Designing a minibinder against a Planctomycetota OB domain

How does a small helical protein grip a surface where charged and nonpolar groups lie side by side? This site, on the transport-associated OB type 2 domain-containing protein of a Planctomycetota bacterium, mixes arginines and a lysine with small hydrophobic residues and exposed backbone. A binder must repay every polar group for the water it displaces. All structures and outcomes here are computed, and none has been confirmed by experiment.

The target: MNQTQTSTGDSSAPASAALAAGRIAEIGDGSVVLAIPGTDYRLRLGLAAGARAPAVGAKALGRIRLVARRIDPAPSGGRYIEPVEGPPRRVQGRVRAIDEVNNEIVVHAGVPVCARVGDARQRAGQFAPDQIVSFDVERGAVFEPA

The starting binder, of 76 residues: MSVYDWLRELRRERGEEGAITLEDLKEAIEYAMRKYGGNEGMTEEEAVDRFRWEFEDYASKEDIDRAVEHYRRRAQ

Structure prediction before any mutation:
Amino acid sequence: MNQTQTSTGDSSAPASAALAAGRIAEIGDGSVVLAIPGTDYRLRLGLAAGARAPAVGAKALGRIRLVARRIDPAPSGGRYIEPVEGPPRRVQGRVRAIDEVNNEIVVHAGVPVCARVGDARQRAGQFAPDQIVSFDVERGAVFEPA
Amino acid sequence: MSVYDWLRELRRERGEEGAITLEDLKEAIEYAMRKYGGNEGMTEEEAVDRFRWEFEDYASKEDIDRAVEHYRRRAQ
């Protein structure tokens, strides 16, 4: 019989480690700026289809979804998202979860991001929990409220 | 259930009223570490960040910082 579960994507435990916790700093046309506690991040994110923005100043919990270009092992252990303000363009962080079914990894770079593997030569399963990775981000990162 | 909701229910059971105290926060952070760290797989840093986020509207930064510092000393 096939084993179809992944150890990091197992539905037997809450996946709240993938949820970004922040505060709405601004609302744009179809977008929000999410400020992340403990960081200088003010991330501009599109709103996922059907989502409504919370009011400015309100706390928000949800997933930051984005598409990673080629994902490489990082040469050092620093964690960051660039730029600190605006749409995410580059992420370096620690792999926290792997979802082989959806070809995604959760990467923590001061805030968790759910990164779909965008390079056809790579698969989510090739990465490992706790691995430090670095990648450029395709345009169109979104916030999906939980 | 959020850590805040958990604390509120605990205080209700004990007949406690009024603002959340530093002692309340010390108890809440212990629960938060079990919930976010143990059950949900967060690192200590991640769980502390979530705890701060949950309580920033209900307690002063000073009391939250003290509770975090108290926890970290005991956890070593």

Every swap is made in the binder, and each mutant is compared with the baseline, the best design so far.

1. Does swapping asparagine 39 to histidine and glutamate 40 to aspartate gain or lose affinity? It loses a great deal, by prediction. Both sit in helix 2, where Asn39 has no steady target contact and Glu40 hydrogen-bonds to the target's Ser16. The mutant finds no reliable binding mode. A shorter acid may fall short of the serine, but either swap could be responsible.

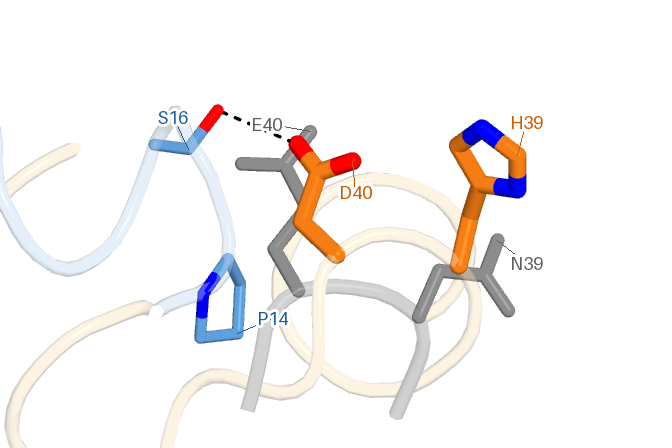
Glutamate 40 to aspartate and asparagine 39 to histidine near the target's Pro14 and Ser16, with old side chains gray, new ones orange and target residues blue. The close-ups each come from a single predicted structure, whose polar contacts are dashed; some don't hold up in repeat predictions, and the text doesn't count them.

2. Would arginine 50 to leucine make a stronger or a weaker candidate? Much weaker, the model suggests. From helix 3, Arg50 hydrogen-bonds to the target's backbone at Ser16 and Leu19. Leucine's side chain has no donor to offer, which may be why the mutant has no settled position.

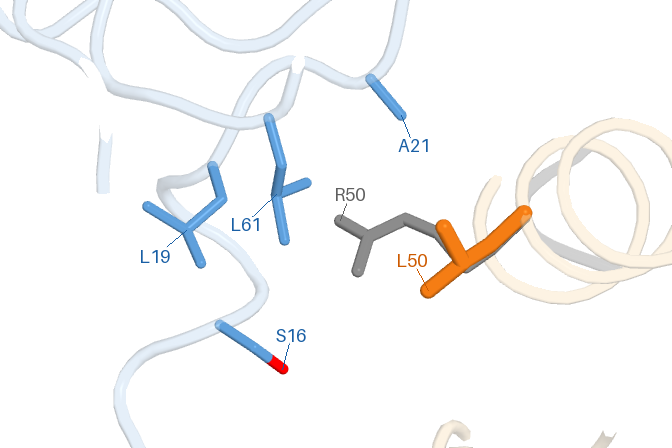
Arginine 50 to leucine, overlaid on the baseline pose, by the target's Ser16 and Leu19.

3. Do glutamate 40 to tyrosine and glutamate 54 to glycine compromise binding? Yes, predicted binding suffers badly. Glu40 bonds to the target's Ser16, and the backbone of Glu54, in helix 3, to the target's Lys59. No convincing complex remains. Tyrosine may crowd the serine, or glycine may loosen the helix.

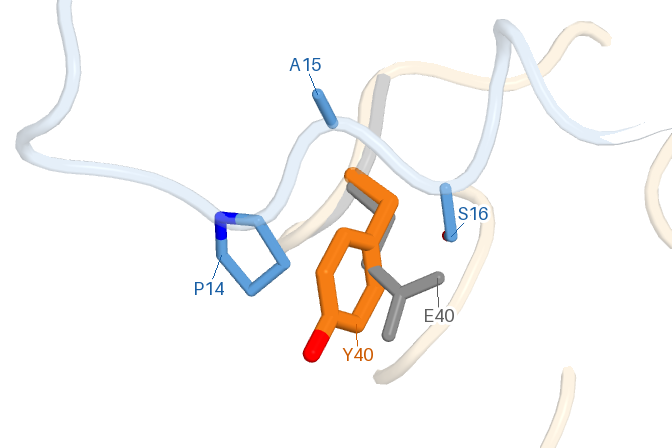
Glutamate 40 to tyrosine, overlaid on the baseline pose, by the target's Pro14, Ala15 and Ser16.

4. Which binds more tightly, the mutant with tryptophan 53 to aspartate or the baseline? The baseline, by a wide computed margin. Trp53, in helix 3, lies against the target's Ala21, Gly22, Pro37, Lys59 and Leu61. It also hydrogen-bonds to the Gly22 backbone and, through its own backbone, to Lys59. The mutant cannot be placed reliably, presumably because a small acid cannot cover this largely nonpolar patch.

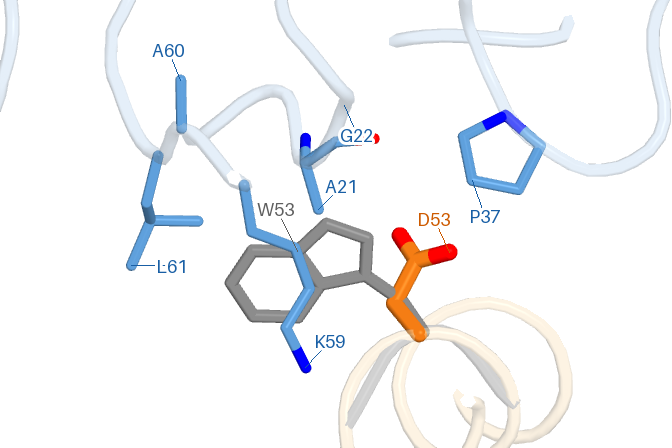
Tryptophan 53 to aspartate, overlaid on the baseline pose, by the target's Ala21, Gly22 and Leu61.

5. With glutamate 40 to alanine and tryptophan 53 to aspartate, is binding weaker or stronger? Far weaker, in the model. Alanine cannot keep the side-chain bond to the target's Ser16, and the docking is again uncertain. Asp53 does that much alone, so we learn little about position 40.

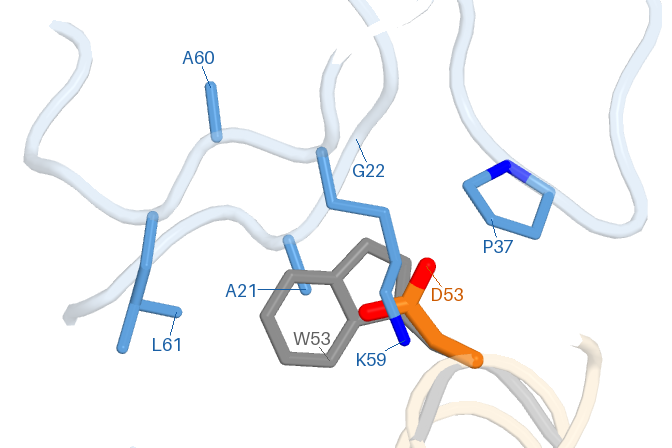
Tryptophan 53 to aspartate, overlaid on the baseline pose, by the target's Gly22, Pro37 and Lys59.

6. Is affinity gained or lost with methionine 42 to isoleucine and glutamate 54 to arginine? The prediction is a heavy loss. Met42, in the loop before helix 3, rests on the target's Ser16 and Ala17, and the mutant has no dependable pose. Branched isoleucine may fit poorly, or Arg54 may repel the target's Lys59.

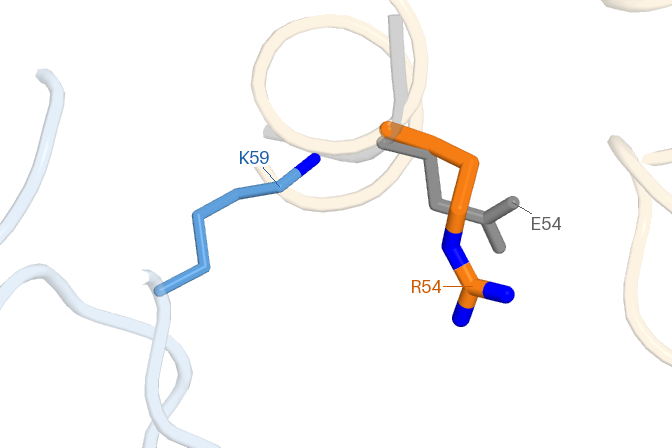
Glutamate 54 to arginine, overlaid on the baseline pose, by the target's Lys59.

7. Do glutamate 45 to phenylalanine and arginine 50 to histidine give a stronger or a weaker candidate? A far weaker one is predicted. Glu45, in helix 3, forms a salt bridge with the target's Arg79, which phenylalanine cannot do. Histidine probably lacks Arg50's reach to the target backbone. Either change might explain why no clear complex emerges.

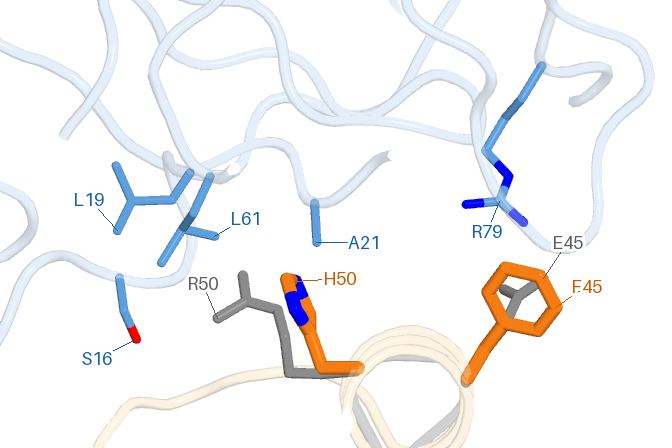
Arginine 50 to histidine and glutamate 45 to phenylalanine, overlaid on the baseline pose, by the target's Ser16, Leu19 and Arg79.

8. Is binding compromised by methionine 42 to phenylalanine and phenylalanine 55 to leucine? No, it is predicted to strengthen, and this mutant becomes the baseline. Phe42 keeps the target's Ser16 and Ala17 and adds Pro14, a natural partner for an aromatic ring. Position 55, in helix 3, goes from no steady contact to grazing the target's Lys59. The binder's Glu45 and Asp49 now meet the target's His108, and its Arg52 meets Pro37. Meanwhile the binder's Glu40, Glu46 and Arg50 let go of the target's Ser16, His108 and Leu19, respectively. Neither swap can claim the gain alone.

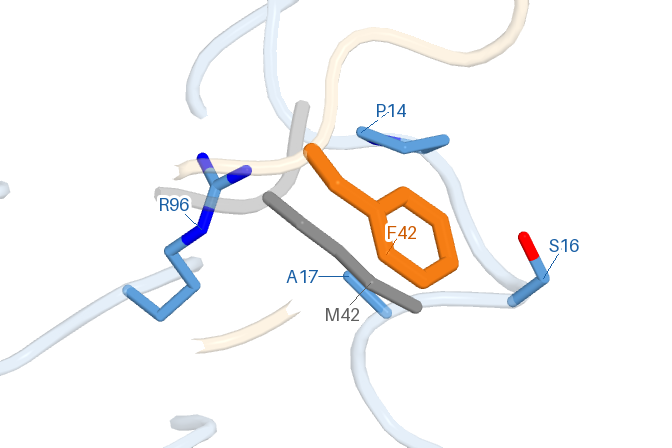
Methionine 42 to phenylalanine, by the target's Pro14, Ser16 and Ala17.

9. Compare glutamate 54 to alanine with the baseline: which holds the target more tightly? The baseline is expected to, by far. Glu54 bonds to the target's Lys59 through its backbone, which alanine retains, yet the mutant docks unreliably. The contacts do not explain this, though the acid's charge may matter beside a basic surface.

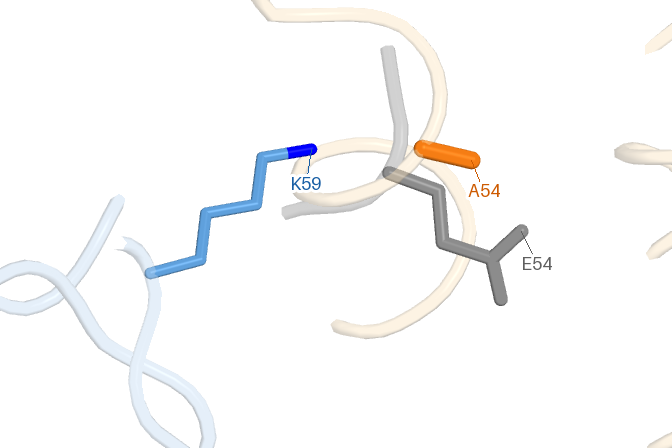
Glutamate 54 to alanine, overlaid on the baseline pose, by the target's Lys59.

10. Would glutamate 46 to alanine bind more weakly or more strongly? Much more weakly, as modelled. Glu46, in helix 3, lies along the target's Arg96 and forms a salt bridge with it. A methyl group cannot pair with that charge, a likely reason why the pose becomes uncertain.

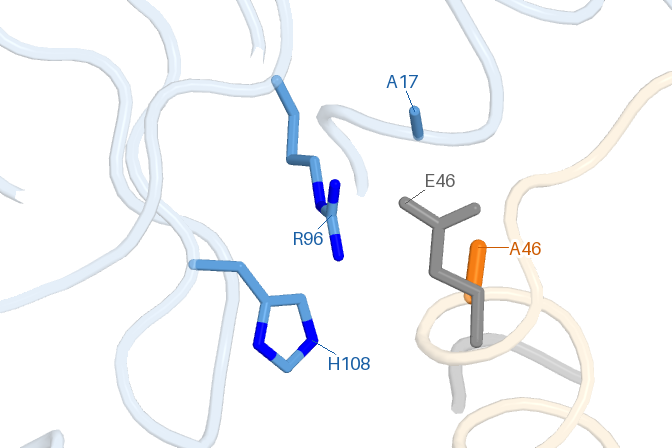
Glutamate 46 to alanine, by the target's Ala17, Arg96 and His108.

11. What about glutamate 45 to aspartate with tryptophan 53 to asparagine, a gain or a loss? A large loss of predicted affinity. Glu45 reaches the target's Arg79 and His108, while Trp53 covers the patch around the target's Ala21 and Leu61. Both replacements are smaller and may leave gaps, and the mutant has no well-defined placement.

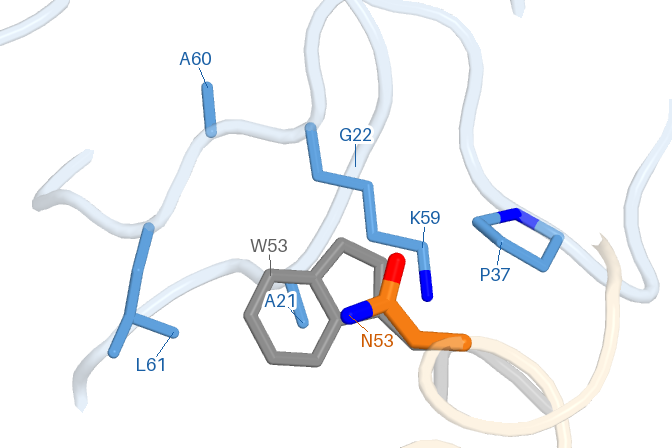
Tryptophan 53 to asparagine, overlaid on the baseline pose, by the target's Ala21, Gly22 and Leu61.

12. Is a candidate with glycine 41 to glutamine and glutamate 54 to tyrosine stronger or weaker? Far weaker, going by the prediction. The backbone of loop residue Gly41 bonds to the target's Arg96, perhaps in a shape that glycine adopts most easily. No trustworthy pose remains, but replacing Glu54 is costly even alone, so glutamine's share is unknown.

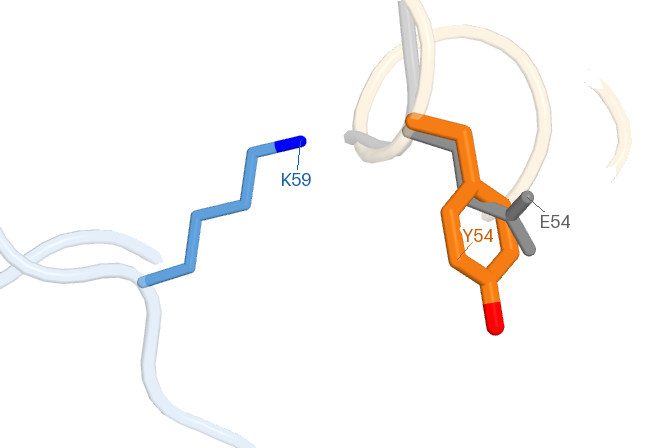
Glutamate 54 to tyrosine, overlaid on the baseline pose, by the target's Lys59.

13. Does tryptophan 53 to phenylalanine compromise binding? Yes, severely, in the computed result. Phenylalanine is aromatic, but it is smaller and lacks the indole NH that can bond to the backbone of the target's Gly22. The mutant has no secure placement, which suggests that a ring alone is insufficient.

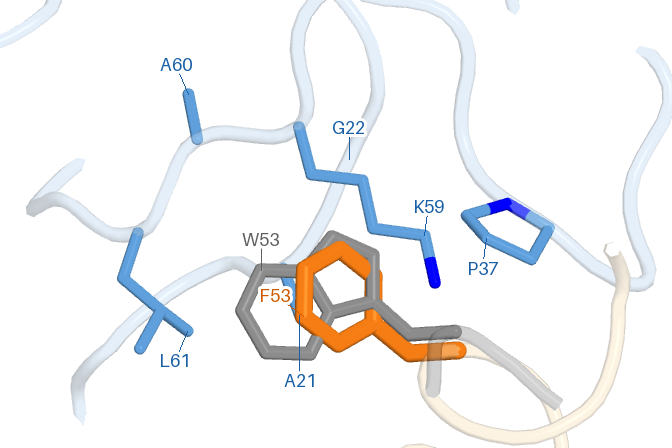
Tryptophan 53 to phenylalanine, by the target's Ala21, Gly22 and Leu61.

14. Which binds more tightly, glutamate 56 to methionine or the baseline? The mutant is predicted to, and it becomes the baseline. Glu56, in helix 3, both touches the target's Arg23 and pairs with its charge. Met56 gives up the salt bridge but nestles against the target's Arg23, Pro37 and Lys59. The binder's Trp53 loses Pro37, and its Asp57 loses a salt bridge to Lys59. Arginine and lysine have hydrocarbon stems, and covering these and the proline apparently outweighs the losses.

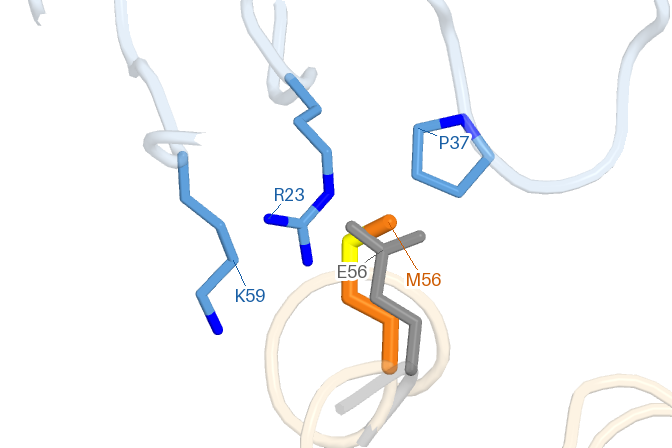
Glutamate 56 to methionine, by the target's Arg23, Pro37 and Lys59.

15. Would aspartate 5 to glutamate with glutamate 44 to leucine bind more weakly or more strongly? Far more weakly, the model says. Neither Asp5, in helix 1, nor Glu44, in helix 3, steadily touches the target, yet the mutant finds no firm pose. The contacts offer no explanation.

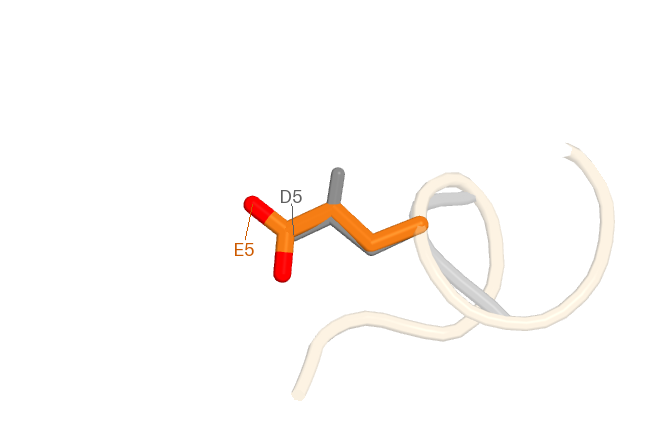
Aspartate 5 to glutamate, overlaid on the baseline pose, with no target residue close enough to draw.

16. Does tryptophan 53 to tyrosine gain or lose affinity? Neither: the predictions are about equal, and Trp53 stays. Tyrosine covers the same target residues, Ala21, Gly22, Lys59, Ala60 and Leu61, and keeps the backbone bond to Lys59. It bonds to the target's backbone at Ala60 in place of Gly22. Given phenylalanine's result on an earlier baseline, the patch seems to want a ring carrying a hydrogen-bond donor.

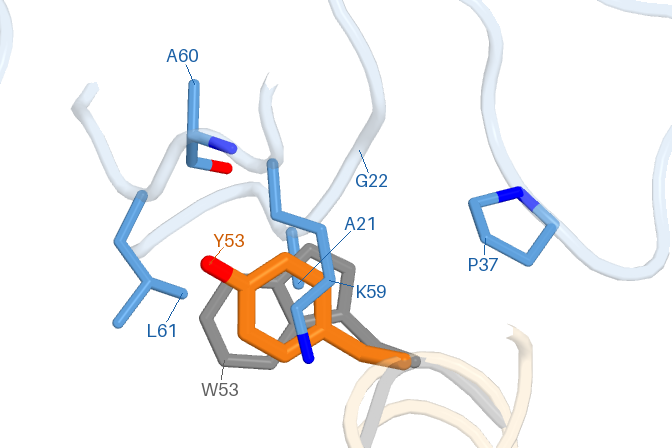
Tryptophan 53 to tyrosine, by the target's Gly22, Lys59 and Ala60.

17. Would glutamate 45 to aspartate and methionine 56 to tyrosine make a stronger or a weaker candidate? Much weaker, by prediction. Tyr56 keeps methionine's three partners, but Asp45 loses the target's Arg79 and His108, and the binder's Trp53 slips off the target's Ala60. The shortened acid is the likelier cause, though it is not tested alone.

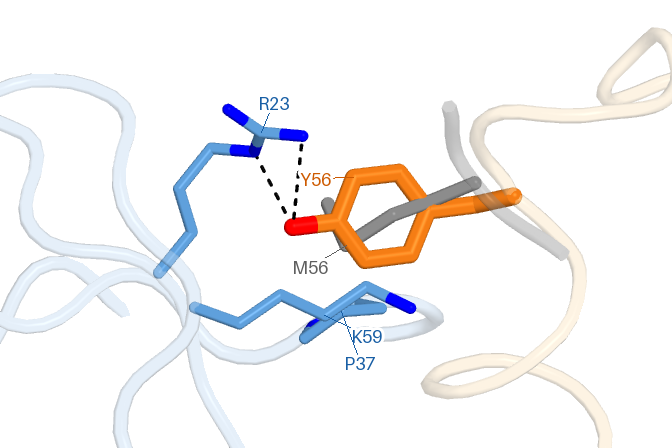
Methionine 56 to tyrosine, by the target's Arg23, Pro37 and Lys59.

18. Do glutamate 46 to lysine and aspartate 57 to glutamate compromise binding? Yes, modelled binding falls sharply. Lysine puts a positive charge where Glu46 pairs with the target's Arg96, while glutamate lengthens the loop acid that pairs with the target's Arg23. The complex becomes uncertain. Charge reversal is the natural suspect, since alanine at 46 also fares badly.

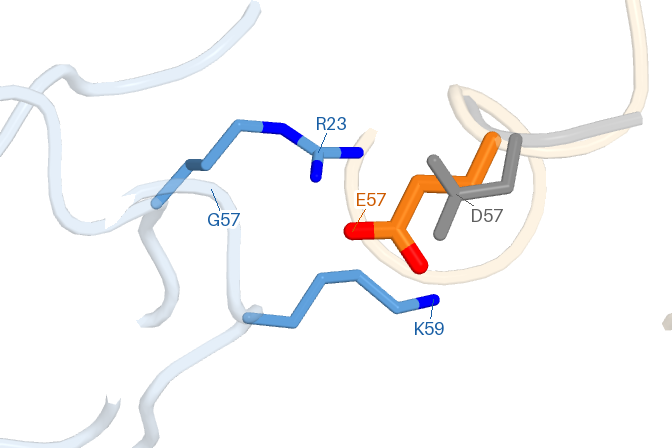
Aspartate 57 to glutamate, overlaid on the baseline pose, by the target's Arg23, Gly57 and Lys59.

19. Set threonine 43 to valine and lysine 61 to arginine against the baseline: which binds more tightly? The mutant, by prediction, so both swaps are kept. In the loop, Thr43 only brushes the target's Arg96, whereas the less polar Val43 settles against it. In helix 4, Lys61 has no steady contact, whereas Arg61 rests on the target's Gly38, bonds to its backbone and forms a salt bridge with the target's Asp40. Arginine's broad, donor-rich tip plausibly suits that loop. The binder's Glu45 also gains a hydrogen bond to the target's His108, and its Glu46 gains contact with Ala17. The credit belongs to the pair.

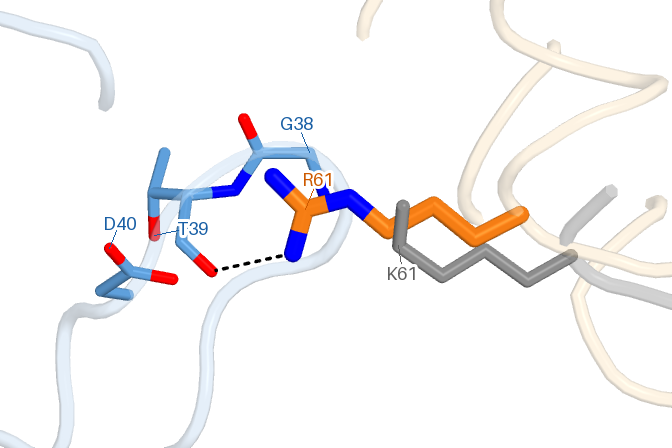
Lysine 61 to arginine, by the target's Gly38, Thr39 and Asp40.

The best design carries Phe42, Val43, Leu55, Met56 and Arg61. It has a confidently modelled interface and is predicted to bind far better than the start.

Its sequence: MSVYDWLRELRRERGEEGAITLEDLKEAIEYAMRKYGGNEGFVEEEAVDRFRWELMDYASREDIDRAVEHYRRRAQ

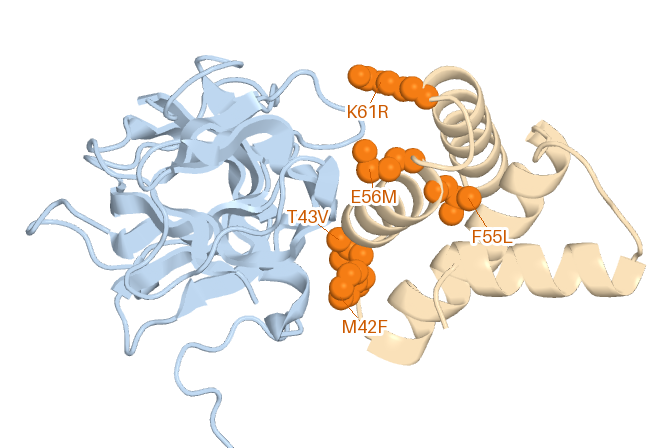
The final complex, with the target pale blue, the binder pale orange and side chains that differ from the start as orange spheres.

So what does this target want? The predictions favor a donor-bearing aromatic, tryptophan or tyrosine, at binder position 53, and arginine at 50 to reach the target's backbone. They favor glutamates at 45 and 46, facing the target's Arg79 and Arg96, and methionine at 56 across the target's Arg23, Pro37 and Lys59. With the caution that each comes as half of a pair, they also favor Phe42 by the target's Pro14, Val43 on its Arg96 and Arg61 by its Asp40.

The same predictions argue against small polar residues or phenylalanine at 53, leucine at 50, shortening or removing the acids at 45 and 46, and replacing Glu54, even though its only steady contact runs through the backbone.